The target is the IrrE N-terminal-like domain-containing protein.

Target sequence: MNKTSYELKKEFPELNFIIDNSLPTKLFGFIQNKVVHLHPSLTESELRCTIIEEVMHWKYTVGDITNFNNIDNIKQEKFARRKSHEYLVNLQTLALCYDLGYRTYYEAATFLNVTEKFLIEVVENYREKYGLMYNNGNYIIHFGSTIQVFQEDNSFYPYDYGC

Starting minibinder sequence: GSLEVINSPMRVYDEDVDKPVSQTVNFFVERSEDDDGKNVYRLLGINIRGRPYSNPEELLELALFVFRIVTGQ

In silico complex, binder last:
Amino acid sequence: MNKTSYELKKEFPELNFIIDNSLPTKLFGFIQNKVVHLHPSLTESELRCTIIEEVMHWKYTVGDITNFNNIDNIKQEKFARRKSHEYLVNLQTLALCYDLGYRTYYEAATFLNVTEKFLIEVVENYREKYGLMYNNGNYIIHFGSTIQVFQEDNSFYPYDYGC
Amino acid sequence: GSLEVINSPMRVYDEDVDKPVSQTVNFFVERSEDDDGKNVYRLLGINIRGRPYSNPEELLELALFVFRIVTGQ
């Protein structure tokens, strides 16, 4: 079940979310001092993605702002981004998209109410984390140009490595 | 005044790749107070890290816009 942007904000009561009419068009949002500024023109899918990206970045990178170690900074940023991806789109949700017949990133993103670009990044992150496939004992998920799911205990085996 | 870092992560739309990208922005400042006890910030430097942004001059302008909002100047 996809939480609305309103419900998502309520999960972080320590933060103050405001719609900031002063932001230039390209500035989707920023966070400082527990205030999250959001652009008024964001669609719901853009807004959900922006909220979680800002929150996870704030949560996992702010506490060590004096650390100039480039490797640690890269690891923190990557970790925060991964947390954002996994918060909005877990592996079971990806498997559900396939079971429901959503085969393209556009179709799956529409169903998940995230931007297509966000979903592509989600899959890239899972591929980096797990390699080309993930196996949890019930499902095998291939992270390719399309998302493909194979059930471990199912006699049906879909074979499609399409473009 | 005291030397401080203001961290203001931001998410900026990159027209050339048609998607937003996240940027870690650190403003290096000297903080002092005015007569009313309100903070006054002098910008000493900016560090911006993140996925490549196609127009670095625009990114800097957007970061400076954030700085003005954050500091009230």

Every structure and outcome described here comes from computational prediction, and none has been measured.

## Trial 1: Y53W

Binder Tyr53 sits in a loop and only grazes target Lys26. What happens when Y53W enlarges its aromatic side chain?

Result: The mutation is predicted to be deleterious, and the starting design remains the incumbent. Trp53 finds no lasting partner, and binder Arg49 loses its hydrogen bond to target Asn70. The larger ring may add bulk without a compensating contact.

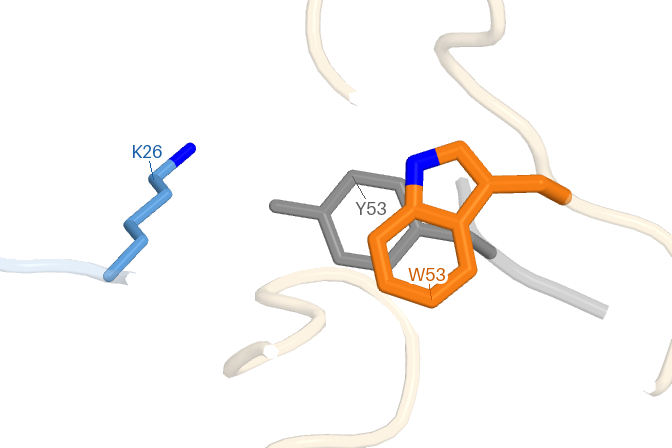
Y53W near target Lys26, with the old side chain gray, the new one orange and target residues blue. Dashes in these pictures mark polar contacts in a single prediction; a bond that most other predictions lack is treated as absent in the text.

## Trial 2: I69V

Ile69, in the binder's helix, rests against target Phe30. Does it matter if I69V trims away one carbon?

Result: The change is predicted to be neutral and is not kept. Val69 still meets Phe30, and binder Phe65 gains contact with target Leu27, while the Arg49 hydrogen bond again disappears. Either branched, nonpolar side chain seems adequate here.

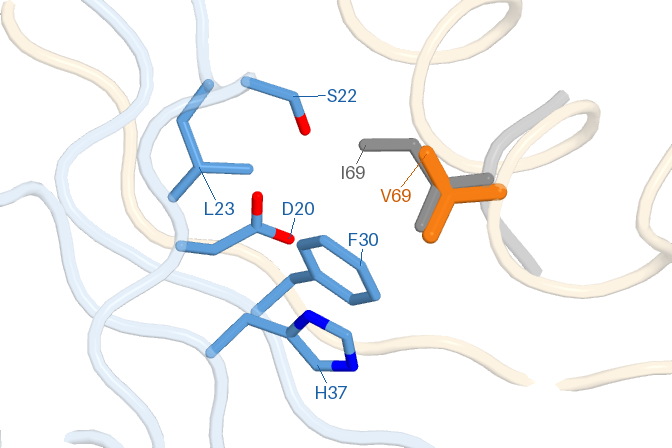
I69V with target Leu23, Phe30 and His37.

## Trial 3: E58Q

In the same helix, Glu58 lies against target Lys26 and forms a salt bridge with it. How does E58Q, similar in shape but uncharged, compare?

Result: This is a predicted loss, so Glu58 stays. Gln58 still touches Lys26 and hydrogen-bonds to it, but a neutral amide probably cannot replace the attraction between opposite charges. Binder Arg49 also loses its hydrogen bond.

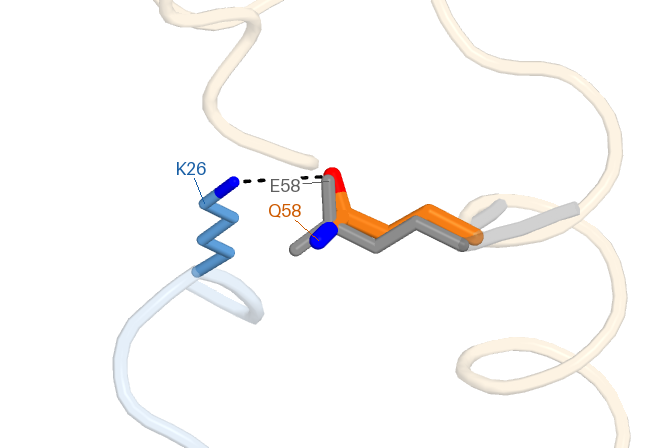
E58Q beside target Lys26.

## Trial 4: R51Q

Binder loop residue Arg51 forms a salt bridge with target Glu121 and lies near the positively charged target Arg81. What follows when R51Q removes its charge?

Result: R51Q is predicted to be beneficial and joins the incumbent. Gln51 packs against Arg81, suggesting that relief from repulsion outweighs the lost salt bridge. The bond from binder Arg49 to target Asn70 vanishes here too, so its loss does little to explain the earlier outcomes.

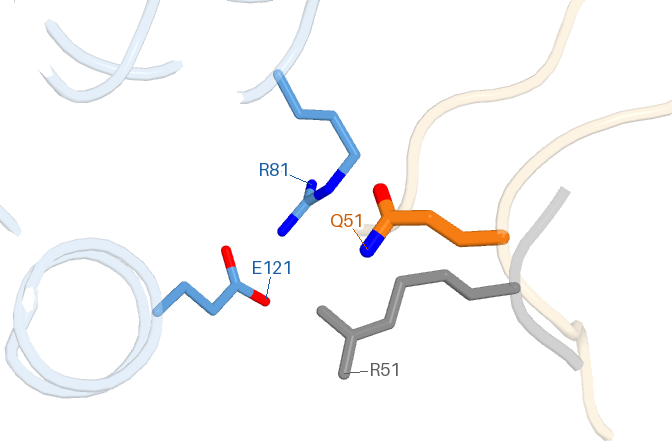
R51Q with target Arg81 and Glu121.

## Trial 5: R11K

Arg11, in the binder's first strand, pairs its backbone with target Phe28 and Gly29. It also packs against target Thr50 and Glu53, forms a salt bridge with Glu53, and makes a backbone hydrogen bond to target Glu54. What does R11K do?

Result: Lysine brings a predicted loss and is set aside. It preserves the strand pairing, packing and salt bridge and adds contact with Phe28, but the Glu54 bond is gone. Among shifts elsewhere, binder Ile6 leaves target Gln32. Arginine's longer reach and flat tip may seat the strand in a way that charge alone cannot.

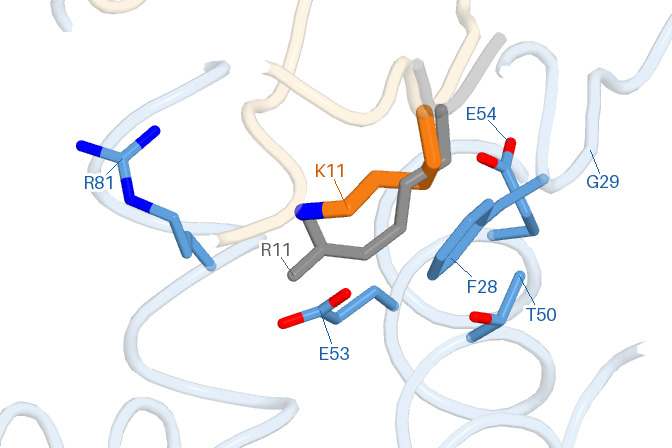
R11K among target Phe28, Gly29, Thr50, Glu53 and Glu54.

## Trial 6: Q51W

The incumbent's Gln51 leans on target Arg81. How does an aromatic ring fare in this loop, through Q51W?

Result: It is predicted to be deleterious, and Gln51 remains. Trp51 also lies against Arg81, and binder Ser8 gains contact with target Gln32, so the contacts do not explain the loss.

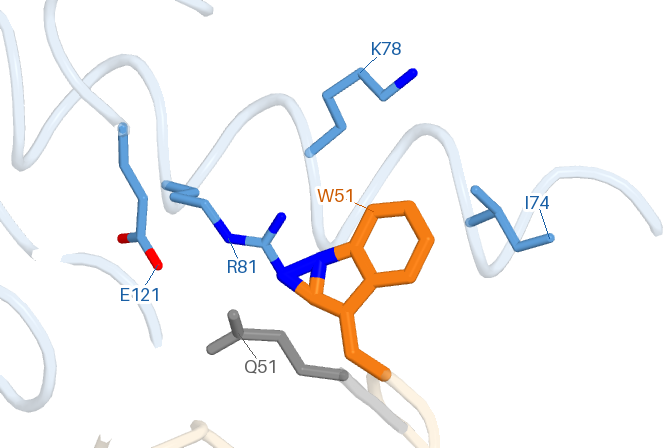
Q51W with target Ile74, Lys78, Arg81 and Glu121.

## Trial 7: S22N

Ser22, in the binder's second strand, scarcely reaches target Glu53 and His57. What comes of S22N, which exchanges its hydroxyl for an amide?

Result: A predicted gain carries S22N into the incumbent alongside R51Q. Asn22 rests against Glu53 and hydrogen-bonds to it. The extra length probably brings a hydrogen-bond donor within range of the carboxylate.

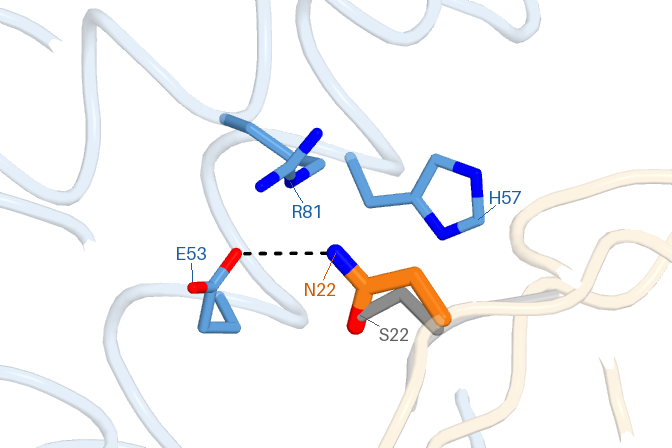
S22N with target Glu53, His57 and Arg81.

## Trial 8: F65Q

Phe65, on the binder's helix, contacts target Pro24. What is the effect of making it polar with F65Q?

Result: Essentially no change is predicted, and the incumbent keeps Phe65. Gln65 still contacts Pro24, suggesting that this spot does not require a ring. Elsewhere, binder Ser8 moves its hydrogen bond from the backbone of target Ile31 to target Gln32.

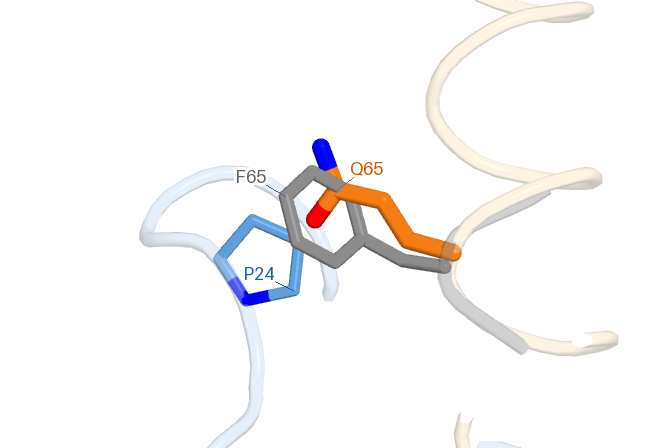
F65Q beside target Pro24.

## Trial 9: S8Y

In the binder's first strand, Ser8 hydrogen-bonds to the backbone of target Ile31. What if S8Y places the hydroxyl on an aromatic ring?

Result: The predicted loss is large, and Ser8 stays. The variant cannot be placed reliably on the target, so its contacts are unknown. Tyrosine may be too bulky for a position so near the target's backbone.

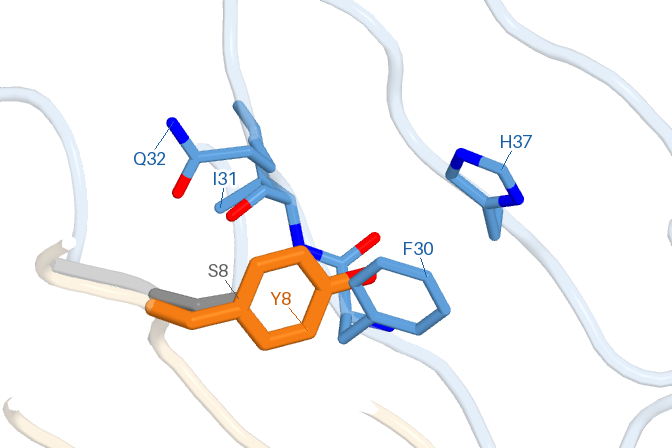
S8Y overlaid on the incumbent's pose, with target Phe30, Ile31, Gln32 and His37.

## Trial 10: N22F

Binder Asn22 touches and hydrogen-bonds to target Glu53. How does the second strand respond to the phenyl ring of N22F?

Result: The mutation is predicted to be deleterious and is dropped. Phe22 contacts target His57 instead, while binder Pro9 loses its packing against that histidine and binder Thr24 loses its hydrogen bond to it. The ring cannot replace the amide's bond to Glu53 and may displace its neighbours.

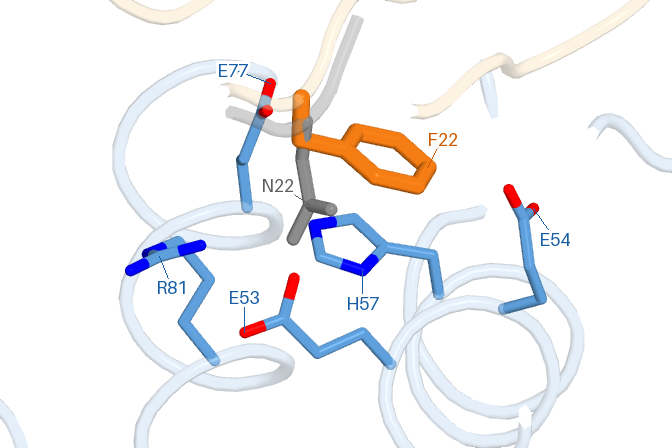
N22F among target Glu53, Glu54, His57, Glu77 and Arg81.

## Trial 11: E58D

Glu58 of the binder's helix meets target Lys26 through packing and a salt bridge. Does shortening the acid with E58D make a difference?

Result: The predicted effect is neutral, leaving Glu58 in place. Asp58 keeps the salt bridge, and binder Leu62 takes over the packing against Lys26. Together with E58Q, this suggests that charge matters more than length here.

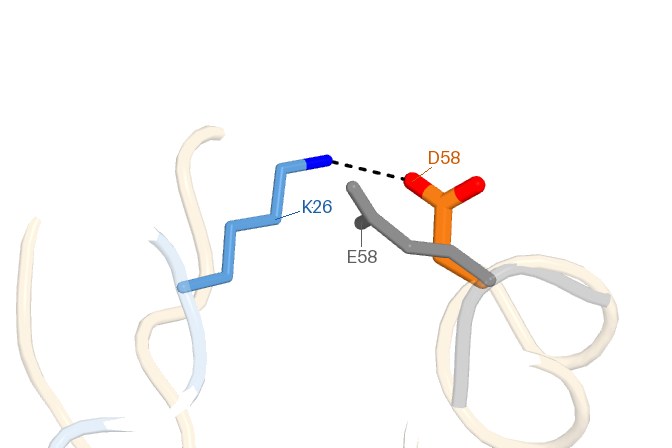
E58D beside target Lys26.

## Trial 12: N22L

Binder Asn22 offers its amide to target Glu53. What happens with N22L, which is similar in size but nonpolar?

Result: Leucine is predicted to be strongly deleterious, so Asn22 is retained. Leu22 loses Glu53 and only brushes target Glu77. Binder Ser8 also trades its bond to target Ile31 for packing against Gln32. Both nonpolar replacements seem ill suited to this charged patch, with phenylalanine perhaps partly compensated by its contact with target His57.

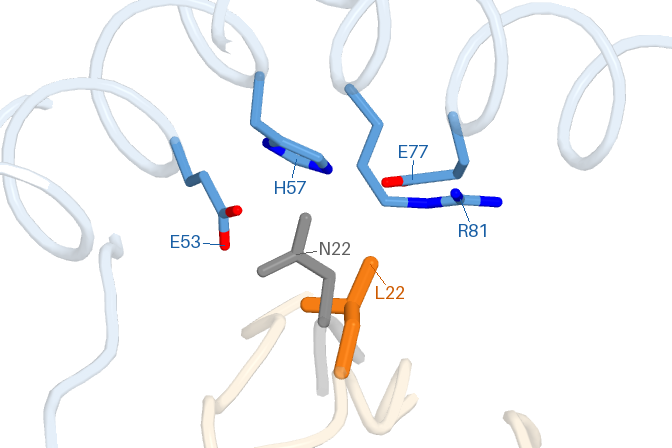
N22L with target Glu53, His57, Glu77 and Arg81.

## Trial 13: V12N

Val12, in the binder's first strand, makes only glancing contact with target Lys26 and Leu27. What does the polar substitution V12N do?

Result: A large predicted loss leaves the incumbent unchanged. Asn12 touches the same residues just as lightly, though binder Ser8 loses its bond to target Ile31. The local contacts do not explain so large an effect. Valine favors β-strands much more than asparagine does, so it may help hold this strand in shape.

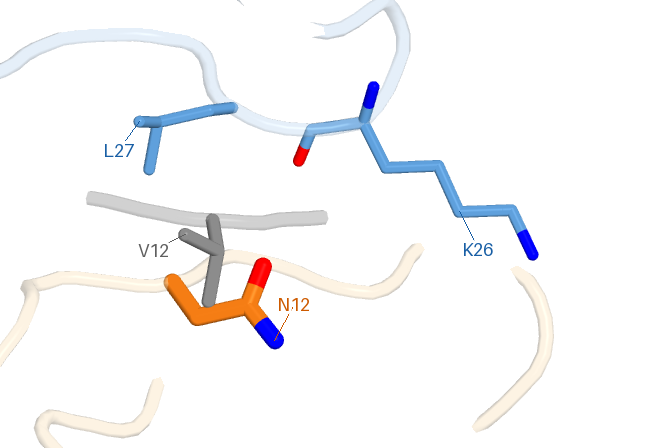
V12N near target Lys26 and Leu27.

## Trial 14: P9H

Pro9, also in the first strand, shares a backbone hydrogen bond with target Ile31 and packs against target Ile31, His57, Trp58 and Val62. How does P9H fare?

Result: Histidine is predicted to be beneficial and enters the incumbent. His9 keeps the backbone bond and His57 contact, gives up the other packing, and hydrogen-bonds to target Glu54. Binder Ser8 gains contact with target Gln32, while binder Thr24 loses its bond to His57. The gain may reflect the new polar partner, a backbone freed from proline's ring, or both.

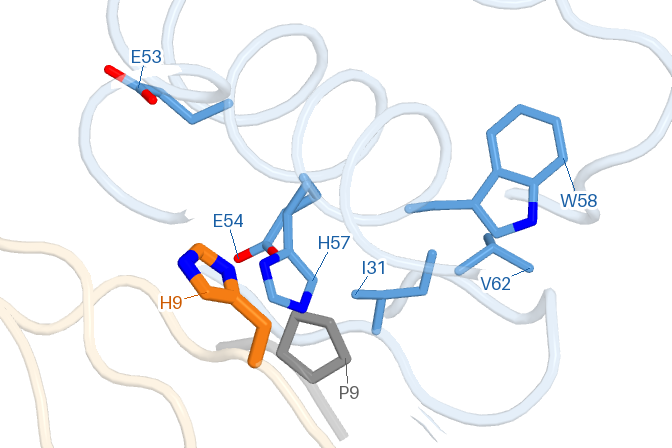
P9H among target Ile31, Glu54, His57, Trp58 and Val62.

## Trial 15: E15D

From a binder loop, Glu15 forms another salt bridge with target Lys26. What changes when E15D shortens it?

Result: Neither gain nor loss is predicted, and Glu15 stays. Asp15 preserves the bridge, so either acid appears to reach. Added contacts, from binder Val5 to target Ile65 and from binder Phe28 and Asn47 to target Phe68, bring no evident advantage.

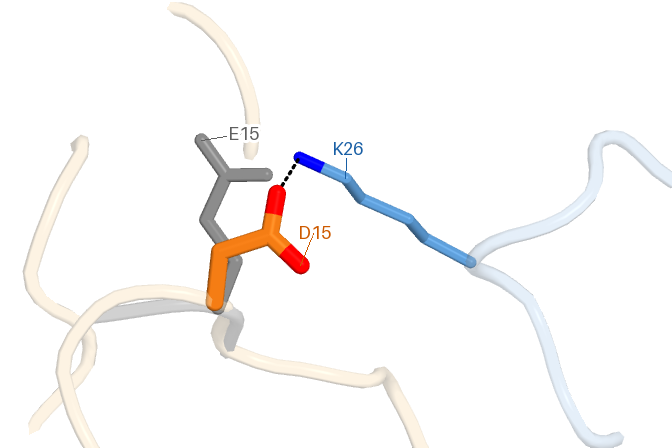
E15D beside target Lys26.

## Trial 16: M10E

Met10, in the binder's first strand, lies against target Leu27 and Phe30. What follows when M10E puts an acid there?

Result: This is predicted to be strongly deleterious, and Met10 is kept. No dependable model of the complex emerges, so new contacts cannot be assigned. A likely cause is the cost of burying a charge against nonpolar side chains.

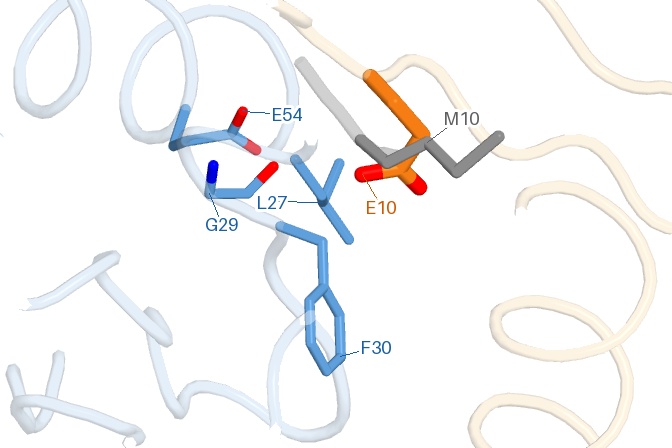
M10E with target Leu27, Gly29, Phe30 and Glu54.

## The best design

The best design combines R51Q, S22N and P9H. It shows a large predicted gain over the start, and its interface is modelled with confidence.

Final sequence: GSLEVINSHMRVYDEDVDKPVNQTVNFFVERSEDDDGKNVYRLLGINIRGQPYSNPEELLELALFVFRIVTGQ

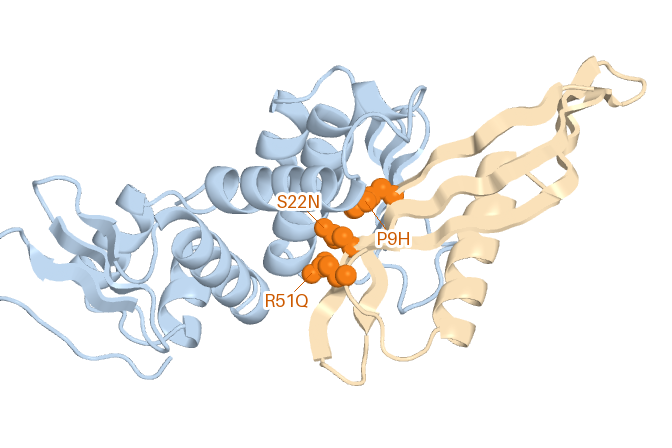
The final complex, with the target pale blue, the binder pale orange and side chains that differ from the start as orange spheres.

## What this target wants

The predictions favor a binder strand that pairs with the target backbone between Lys26 and Ile31. Along that strand, they prefer a small Ser8, a hydrogen-bonding His9, a nonpolar Met10, arginine over lysine at 11, and valine over asparagine at 12.

Facing the target's charged helices, they favor neutral amides: binder Asn22 for target Glu53, and binder Gln51 beside target Arg81. Acids of either length at binder positions 15 and 58 suit target Lys26. The binder's helix covers target Pro24, Leu27 and Phe30, and tolerates glutamine at 65 or valine at 69.

The changes most disfavored by the predictions are tyrosine at binder position 8, glutamate at 10, asparagine at 12 and leucine at 22. They also weigh against phenylalanine at 22, arginine at 51, tryptophan at 51 or 53, and removing the charge at 58.